# Mutating a nanobody against Allobranchiibius orotate phosphoribosyltransferase

The target is orotate phosphoribosyltransferase from Allobranchiibius: MEPDDLLSLMGARRGHFVFESGYHGDLWLDLDGMFAAPAQLASILNDLSRQIAAVGPDVVCGPMTGGALVAFAVATKLEVGFRWIYREQTPSGQGLFPYRYYLDAAGAELANQRVVVVDDVINAGSATRETLRLLREQHAIPVAVAALLTLGQAPEKLARDEGLDLVTLANAESPLWMPDHCPLCAADEPVTSA

The starting nanobody is: QVQLQESGGGLVQAGGSLRLSCAASGSISSLIFAGWYRQAPGKEREFVAAIILEVYTFYADSVKGRFTISRDNAKNTVYLQMNSLKPEDTAVYYCAVVPRVSDRDLYWGQGTQVTVSS

Backbone model:
Amino acid sequence: MEPDDLLSLMGARRGHFVFESGYHGDLWLDLDGMFAAPAQLASILNDLSRQIAAVGPDVVCGPMTGGALVAFAVATKLEVGFRWIYREQTPSGQGLFPYRYYLDAAGAELANQRVVVVDDVINAGSATRETLRLLREQHAIPVAVAALLTLGQAPEKLARDEGLDLVTLANAESPLWMPDHCPLCAADEPVTSA
Amino acid sequence: QVQLQESGGGLVQAGGSLRLSCAASGSISSLIFAGWYRQAPGKEREFVAAIILEVYTFYADSVKGRFTISRDNAKNTVYLQMNSLKPEDTAVYYCAVVPRVSDRDLYWGQGTQVTVSS
Repeated sequence: MEPDDLLSLMGARRGHFVFESGYHGDLWLDLDGMFAAPAQLASILNDLSRQIAAVGPDVVCGPMTGGALVAFAVATKLEVGFRWIYREQTPSGQGLFPYRYYLDAAGAELANQRVVVVDDVINAGSATRETLRLLREQHAIPVAVAALLTLGQAPEKLARDEGLDLVTLANAESPLWMPDHCPLCAADEPVTSA
Repeated sequence: QVQLQESGGGLVQAGGSLRLSCAASGSISSLIFAGWYRQAPGKEREFVAAIILEVYTFYADSVKGRFTISRDNAKNTVYLQMNSLKPEDTAVYYCAVVPRVSDRDLYWGQGTQVTVSS
């Protein structure tokens, strides 16, 4: 699938966005809207499922929320196991890490099982890294990282650094700028409502 | 902000039943994920049941066949029907929800005590 076709399905808008992180960027995705009409996702979920099937997982695992939804759809299609992770914010005055991640689901053993980590969109890869850490603590064998869409170069670098295949339907650029280095600010582009 | 109010806990005899409710209010477009967790004294919080996309249900092995999760879409309320209760089901039960895909955090209730006497 071409990146622009996938971005259209994801309700993508280009503009001048200010994110909660304080960074500026030019891409907004409407993931709530995309998942509200799941029938429109059938072909991309089938495509992703076929590529994940070729890896041969026993289990697919995704972070809440979009990752878990995609992983569940894939697990249903492939008739494999499904696990998910969730996170809680740590008290902000105490740590270097604002979130703590937990592996969820009903106790099925992950030891020696082949696991594909699945997300809807991977950008910086923080949730992916935490998912891999949790799986390895359970002695699972991560074998690939998968997503509908990857942003920028970080997802490929993460997969390479972890020694894993990357399965993605498309890659798109999603630059992030600090406010004093934002070219859209420099061009006096008005901030777009997200 | 999402606010959760659990109710329906209490003391019940082994073999009995209880129905827990979790009413969600605030900034909710849809309850994409809703679930129940429990924590017994001196133990870590553990998964009990979840409903995803309003229809797909998941259960811990220890409660399969005895517990049923459901929801009322019009009321943004999630239920846990607990049948054939055992003393080992004694715990504080917490509701957890995700109101939309863009949210990455679980929103937690304050918990309701369930005590099963032998």

The site combines a hydrophobic patch (target Met64, Leu69, Phe72, Phe82, Trp84 and Tyr86) with charged residues, including target Asp32, Arg87 and Glu88. The binder meets it with all three CDRs and part of its framework. Numbering runs sequentially along each chain, not by an antibody scheme.

Every structure and binding effect here is computed rather than measured. Each variant is built on and compared with the template, meaning the best design so far.

## Leu106→Gly

Predicted affinity after Leu106→Gly is greatly reduced. In the template, this CDR3 leucine rests against target Tyr86, while the variant cannot be placed reliably on the target. Glycine removes the side chain and loosens the backbone, and either could be costly.

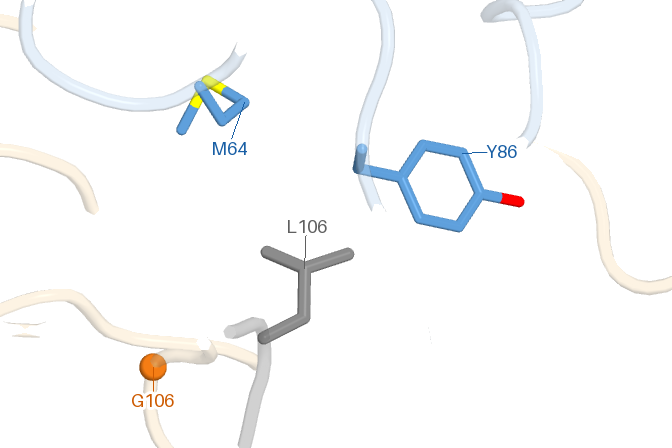
Leu106→Gly near target Met64 and Tyr86, with the old side chain gray, the new residue orange and target residues blue. In every panel, a dashed line is a polar contact in that particular model; the text follows the consensus of the predictions, so the two can differ.

## Val101→Gly

Relative to the template, Val101→Gly makes a poorer predicted binder. The CDR3 valine touches target Leu31, Asp32 and Phe35, and makes a backbone hydrogen bond with that aspartate. With glycine, no dependable binding mode emerges, perhaps because the loop needs both packing and stiffness here.

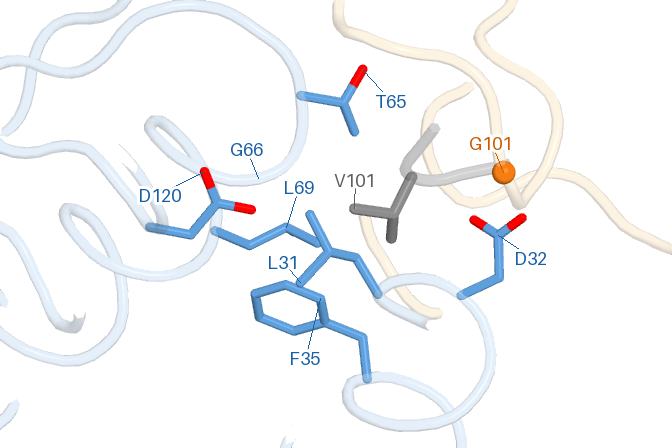
Val101→Gly laid onto the template's pose, near target Leu31, Asp32 and Phe35.

## Arg100→Ser + Leu106→Asp

Arg100→Ser + Leu106→Asp seems to hurt predicted binding badly. The original CDR3 residues contact target Asp32 and Tyr86, respectively, and the variant's placement is uncertain. Losing a positive charge near an aspartate and putting a carboxylate against an aromatic ring could both contribute.

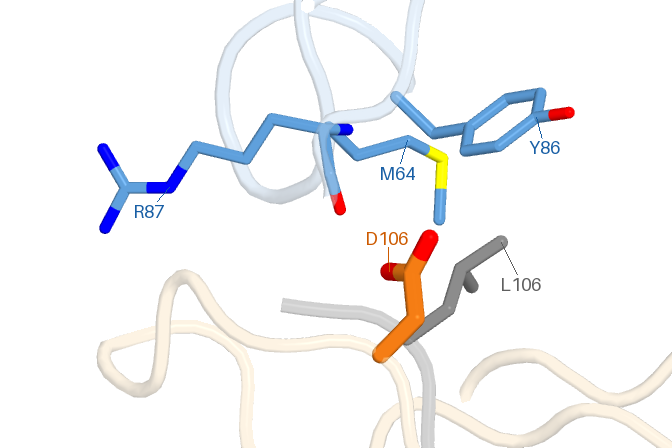
Leu106→Asp laid onto the template's pose, near target Met64, Tyr86 and Arg87.

## Leu53→Ser + Val101→Leu

So here's the deal with Leu53→Ser + Val101→Leu: it is predicted to bind worse. Binder Leu53, in CDR2, lies against target Leu69, a contact that a small polar serine would struggle to replace. The longer leucine at binder position 101 may also fit poorly beside target Phe35, but there is no trustworthy model of the complex to check.

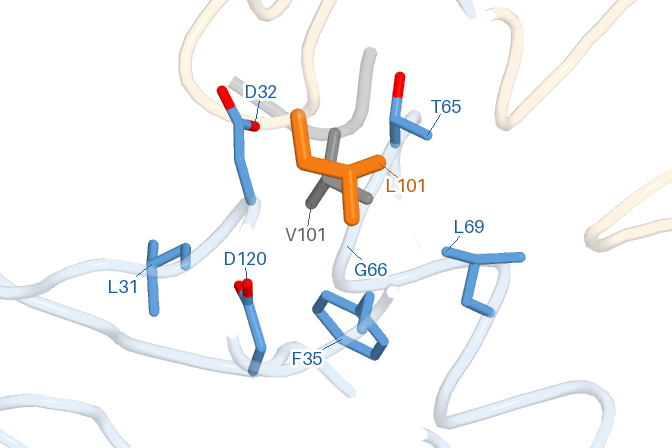
Val101→Leu near target Leu31, Asp32, Phe35 and Leu69.

## Leu106→Met

If Leu106→Met is tested, it is expected to come out level with the template. Methionine leans on target Tyr86 as leucine does, suggesting that a similarly sized hydrophobic side chain can do the same job. The template keeps leucine.

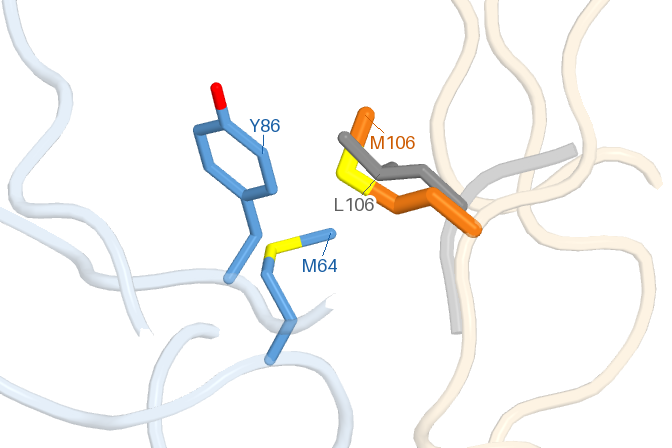
Leu106→Met beside target Met64 and Tyr86.

## Asp105→Arg + Leu106→Asn

Computed affinity after Asp105→Arg + Leu106→Asn is reduced. Binder Asp105 forms a salt bridge with target Arg87, so reversing its charge probably introduces repulsion. Asparagine also offers target Tyr86 a polar partner in place of a hydrophobic one. The variant's contacts are uncertain, and either mutation could be responsible.

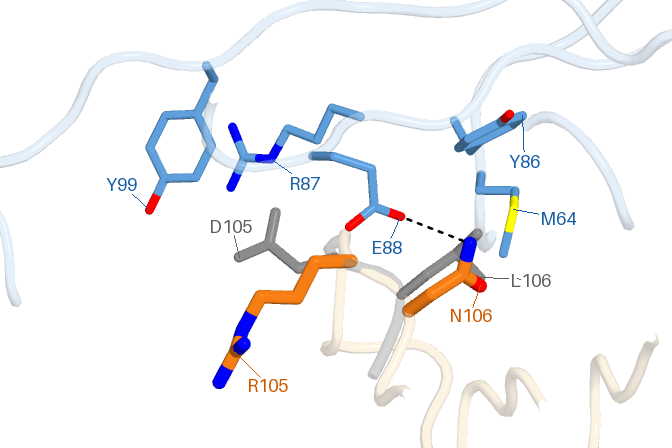
Asp105→Arg + Leu106→Asn near target Tyr86, Arg87 and Glu88.

## Ile28→Ser + Val98→Ile

Relative to the template, Ile28→Ser + Val98→Ile gives a roughly equivalent predicted binder. Position 28, in CDR1, has no consistent target contact with either side chain. In CDR3, Ile98 keeps valine's contact with target Thr65 and also reaches target Met64. The extra contact brings no evident net benefit, and neither mutation is kept.

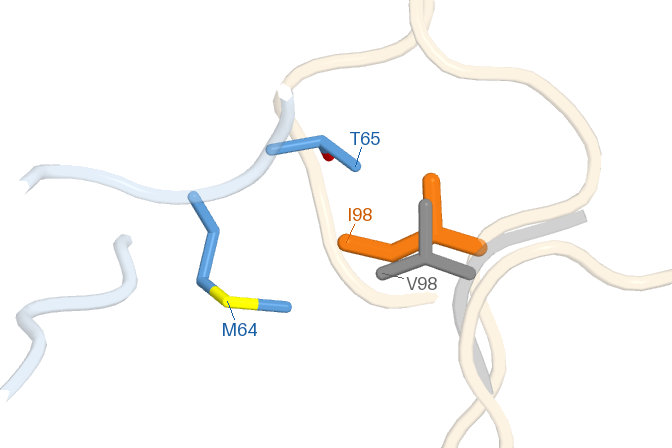
Val98→Ile beside target Met64 and Thr65.

## Arg100→Ser

Arg100→Ser alone seems to hurt modelled binding. The binder's arginine lies against target Asp32, and the serine variant has no reliable docking arrangement. Length or positive charge may matter here. The loss is smaller than when Leu106→Asp accompanies it, suggesting that mutation adds its own penalty.

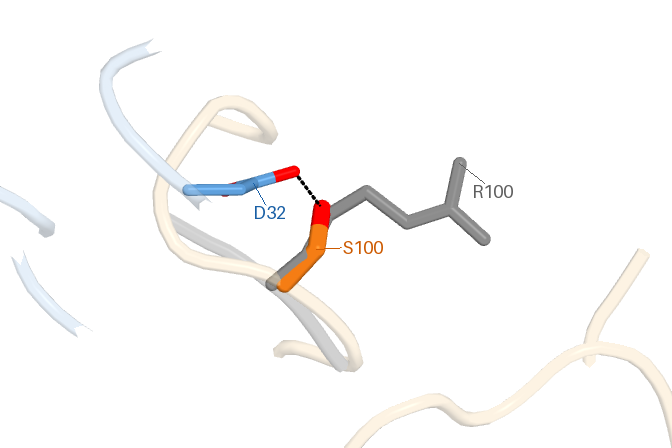
Binder Arg100→Ser beside target Asp32.

## Val101→Tyr + Ser102→Tyr

Here's the deal with Val101→Tyr + Ser102→Tyr: predicted binding is far worse. Both original CDR3 residues engage target Asp32, with Ser102 hydrogen bonding through backbone and side chain. Two bulky rings may overcrowd this stretch, though the variant's position is too uncertain to show it.

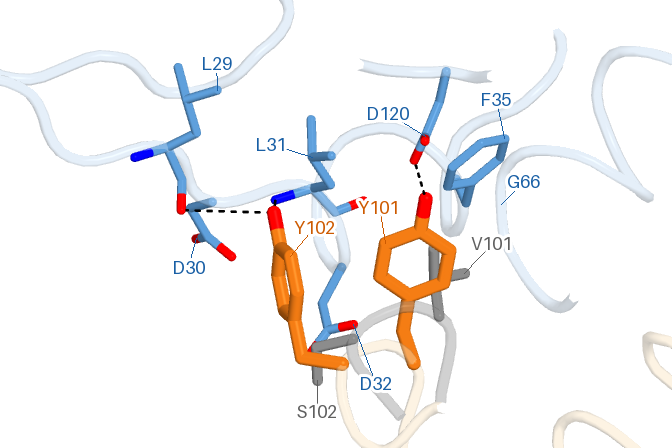
Val101→Tyr + Ser102→Tyr near target Leu31, Asp32 and Phe35.

## Ile52→Met

If Ile52→Met is tested, it is expected to come out far ahead of the template. This CDR2 isoleucine only grazes target Leu69 and Phe82, whereas methionine settles against target Phe82 and Trp84. Its flexible, unbranched chain probably reaches the rings more easily. Binder Arg104 loses its packing against target Arg87, but this variant becomes the template.

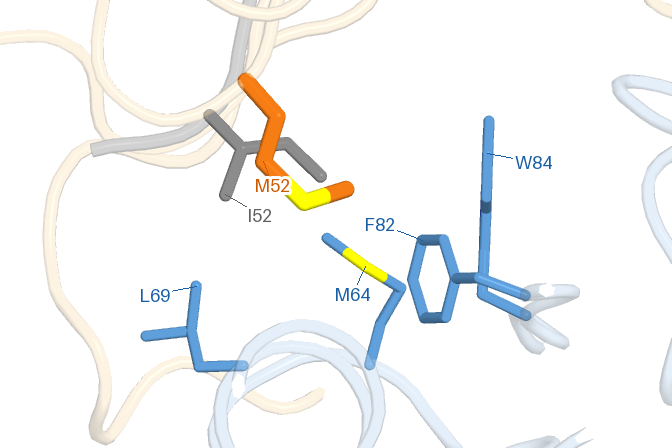
Ile52→Met among target Met64, Leu69, Phe82 and Trp84.

## Ile32→Leu + Ser102→Pro

Predicted affinity after Ile32→Leu + Ser102→Pro is sharply reduced. Binder Ile32, in CDR1, touches target Leu69, and leucine would reshape that contact. Proline lacks both the hydroxyl and the backbone NH that serine can offer target Asp32. That makes it a plausible culprit, but the mutations are not separated and no convincing complex emerges.

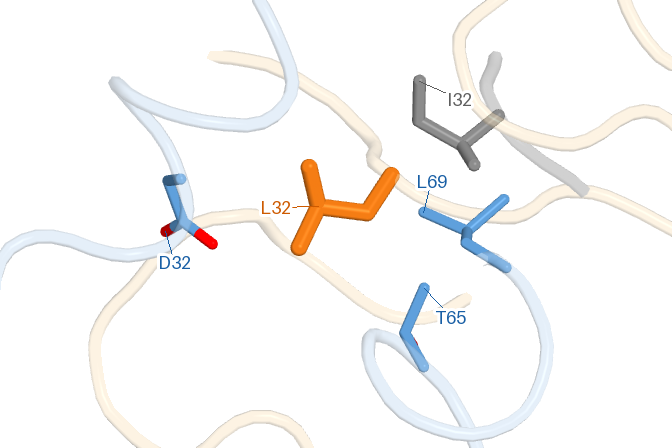
Binder Ile32→Leu near target Asp32, Thr65 and Leu69.

## Leu106→Phe

Relative to the template, Leu106→Phe makes a better predicted binder. The leucine now touches target Met64 as well as Tyr86, and phenylalanine keeps both partners, perhaps covering them more fully with its ring. Although binder Met52 loses contact with target Trp84, Phe106 joins it in the template.

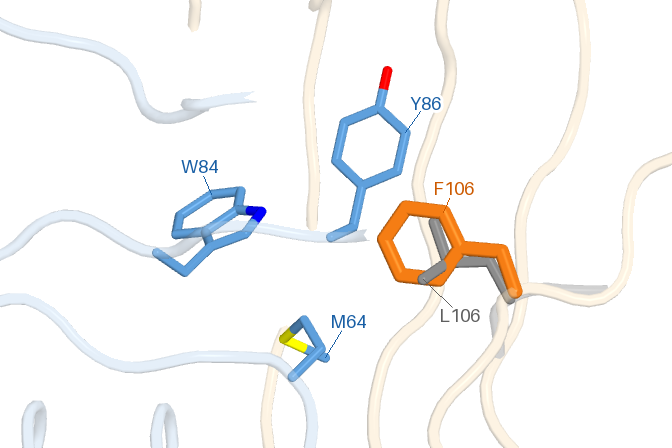
Leu106→Phe near target Met64, Trp84 and Tyr86.

## Arg104→Tyr

Arg104→Tyr seems to hurt predicted binding. In the current template, this CDR3 arginine sits against target Arg87 despite their like charges. Tyrosine keeps the contact without the charge, and binder Met52 regains target Trp84. The contacts therefore don't explain the result, and arginine stays.

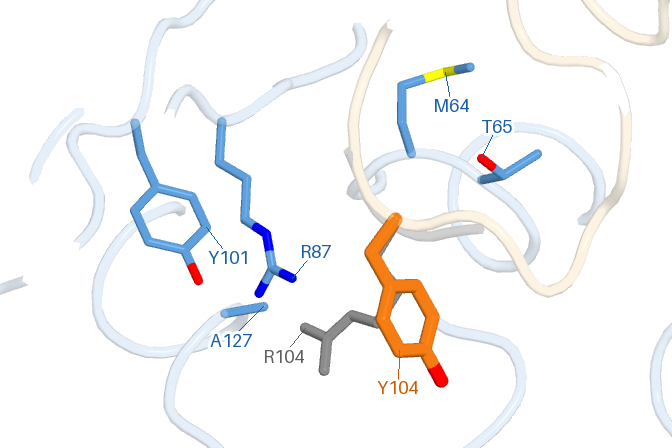
Binder Arg104→Tyr near target Thr65, Arg87 and Tyr101.

## Leu53→Tyr + Phe58→Trp

The deal with Leu53→Tyr + Phe58→Trp is that it is predicted to bind much worse. In CDR2, Tyr53 retains target Leu69, reaches target Pro38 and hydrogen bonds to the backbone of target Phe35. Trp58 keeps target Phe82 and Trp84 but loses Phe72, while binder Tyr37 stops packing against target Asp104. The larger rings may disturb the fit more than their new contacts repay.

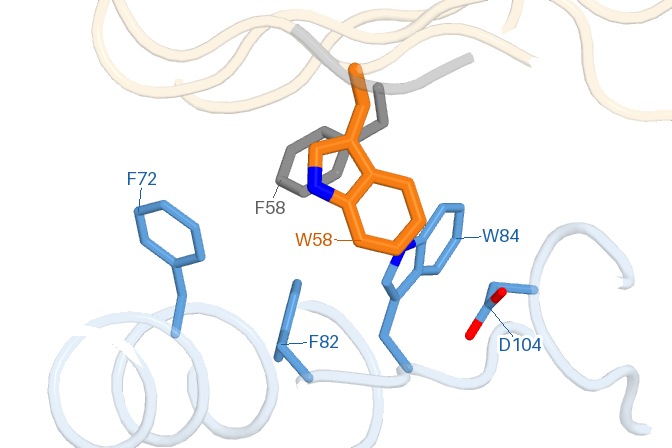
Phe58→Trp near target Phe72, Phe82, Trp84 and Asp104.

## Met52→Leu + Val101→Pro

If Met52→Leu + Val101→Pro is tested, it is expected to finish ahead of the template. Binder position 52 keeps target Phe82 and trades Leu69 for Phe72. Binder Pro101 retains target Phe35 and Leu69, replaces the hydrogen bond to target Asp32 with packing, and gains a backbone-to-backbone hydrogen bond with target Gly66. Proline may hold the loop in a useful shape, but neither mutation can be credited alone. Both are kept.

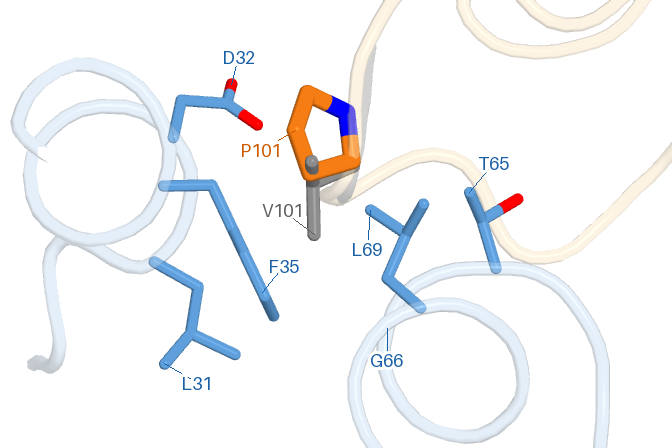
Val101→Pro near target Asp32, Phe35, Gly66 and Leu69.

## Ile52→Leu + Val101→Pro + Leu106→Phe

The best design carries these three mutations and has a confidently modelled interface, with predicted binding far better than the starting nanobody's.

Its sequence is: QVQLQESGGGLVQAGGSLRLSCAASGSISSLIFAGWYRQAPGKEREFVAAILLEVYTFYADSVKGRFTISRDNAKNTVYLQMNSLKPEDTAVYYCAVVPRPSDRDFYWGQGTQVTVSS

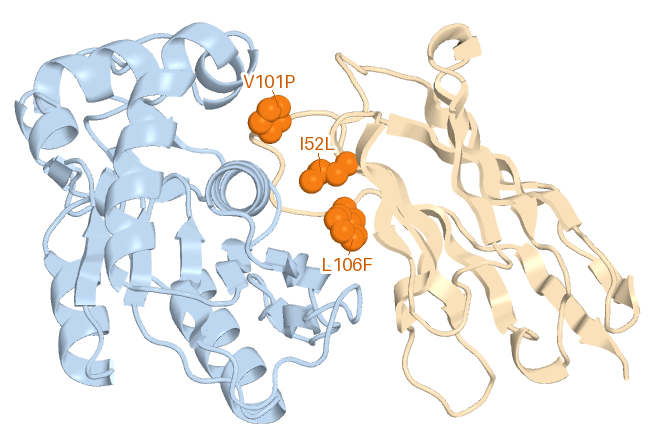
The final complex, with the target pale blue, the binder pale orange and the side chains that differ from the start as orange spheres.

## What this target wants

The predictions favor well-fitted hydrophobic side chains over the target's aromatic patch. At binder position 52, facing target Phe82, methionine beats isoleucine, and leucine works alongside Pro101. At binder position 106, facing target Met64 and Tyr86, phenylalanine leads, with leucine and methionine about equal. Binder Phe33, Phe47, Tyr56 and Phe58 add aromatic packing, while Ile32 and Leu53 cover target Leu69.

Around target Asp32, the favored binder loop keeps Arg100, a compact valine or proline at 101, and a hydrogen-bonding Ser102. In the final model, binder Asp105, Arg45 and Glu44 form salt bridges with target Arg87, Glu88 and Arg100, respectively.

The predictions argue against glycine at binder positions 101 or 106, serine at 100 and tyrosine at 104. With less certainty, since the mutations come in pairs, they also discourage polar residues at 106, charge reversal at 105, replacing Leu53 or Ser102, and extra bulk at 58 or 101.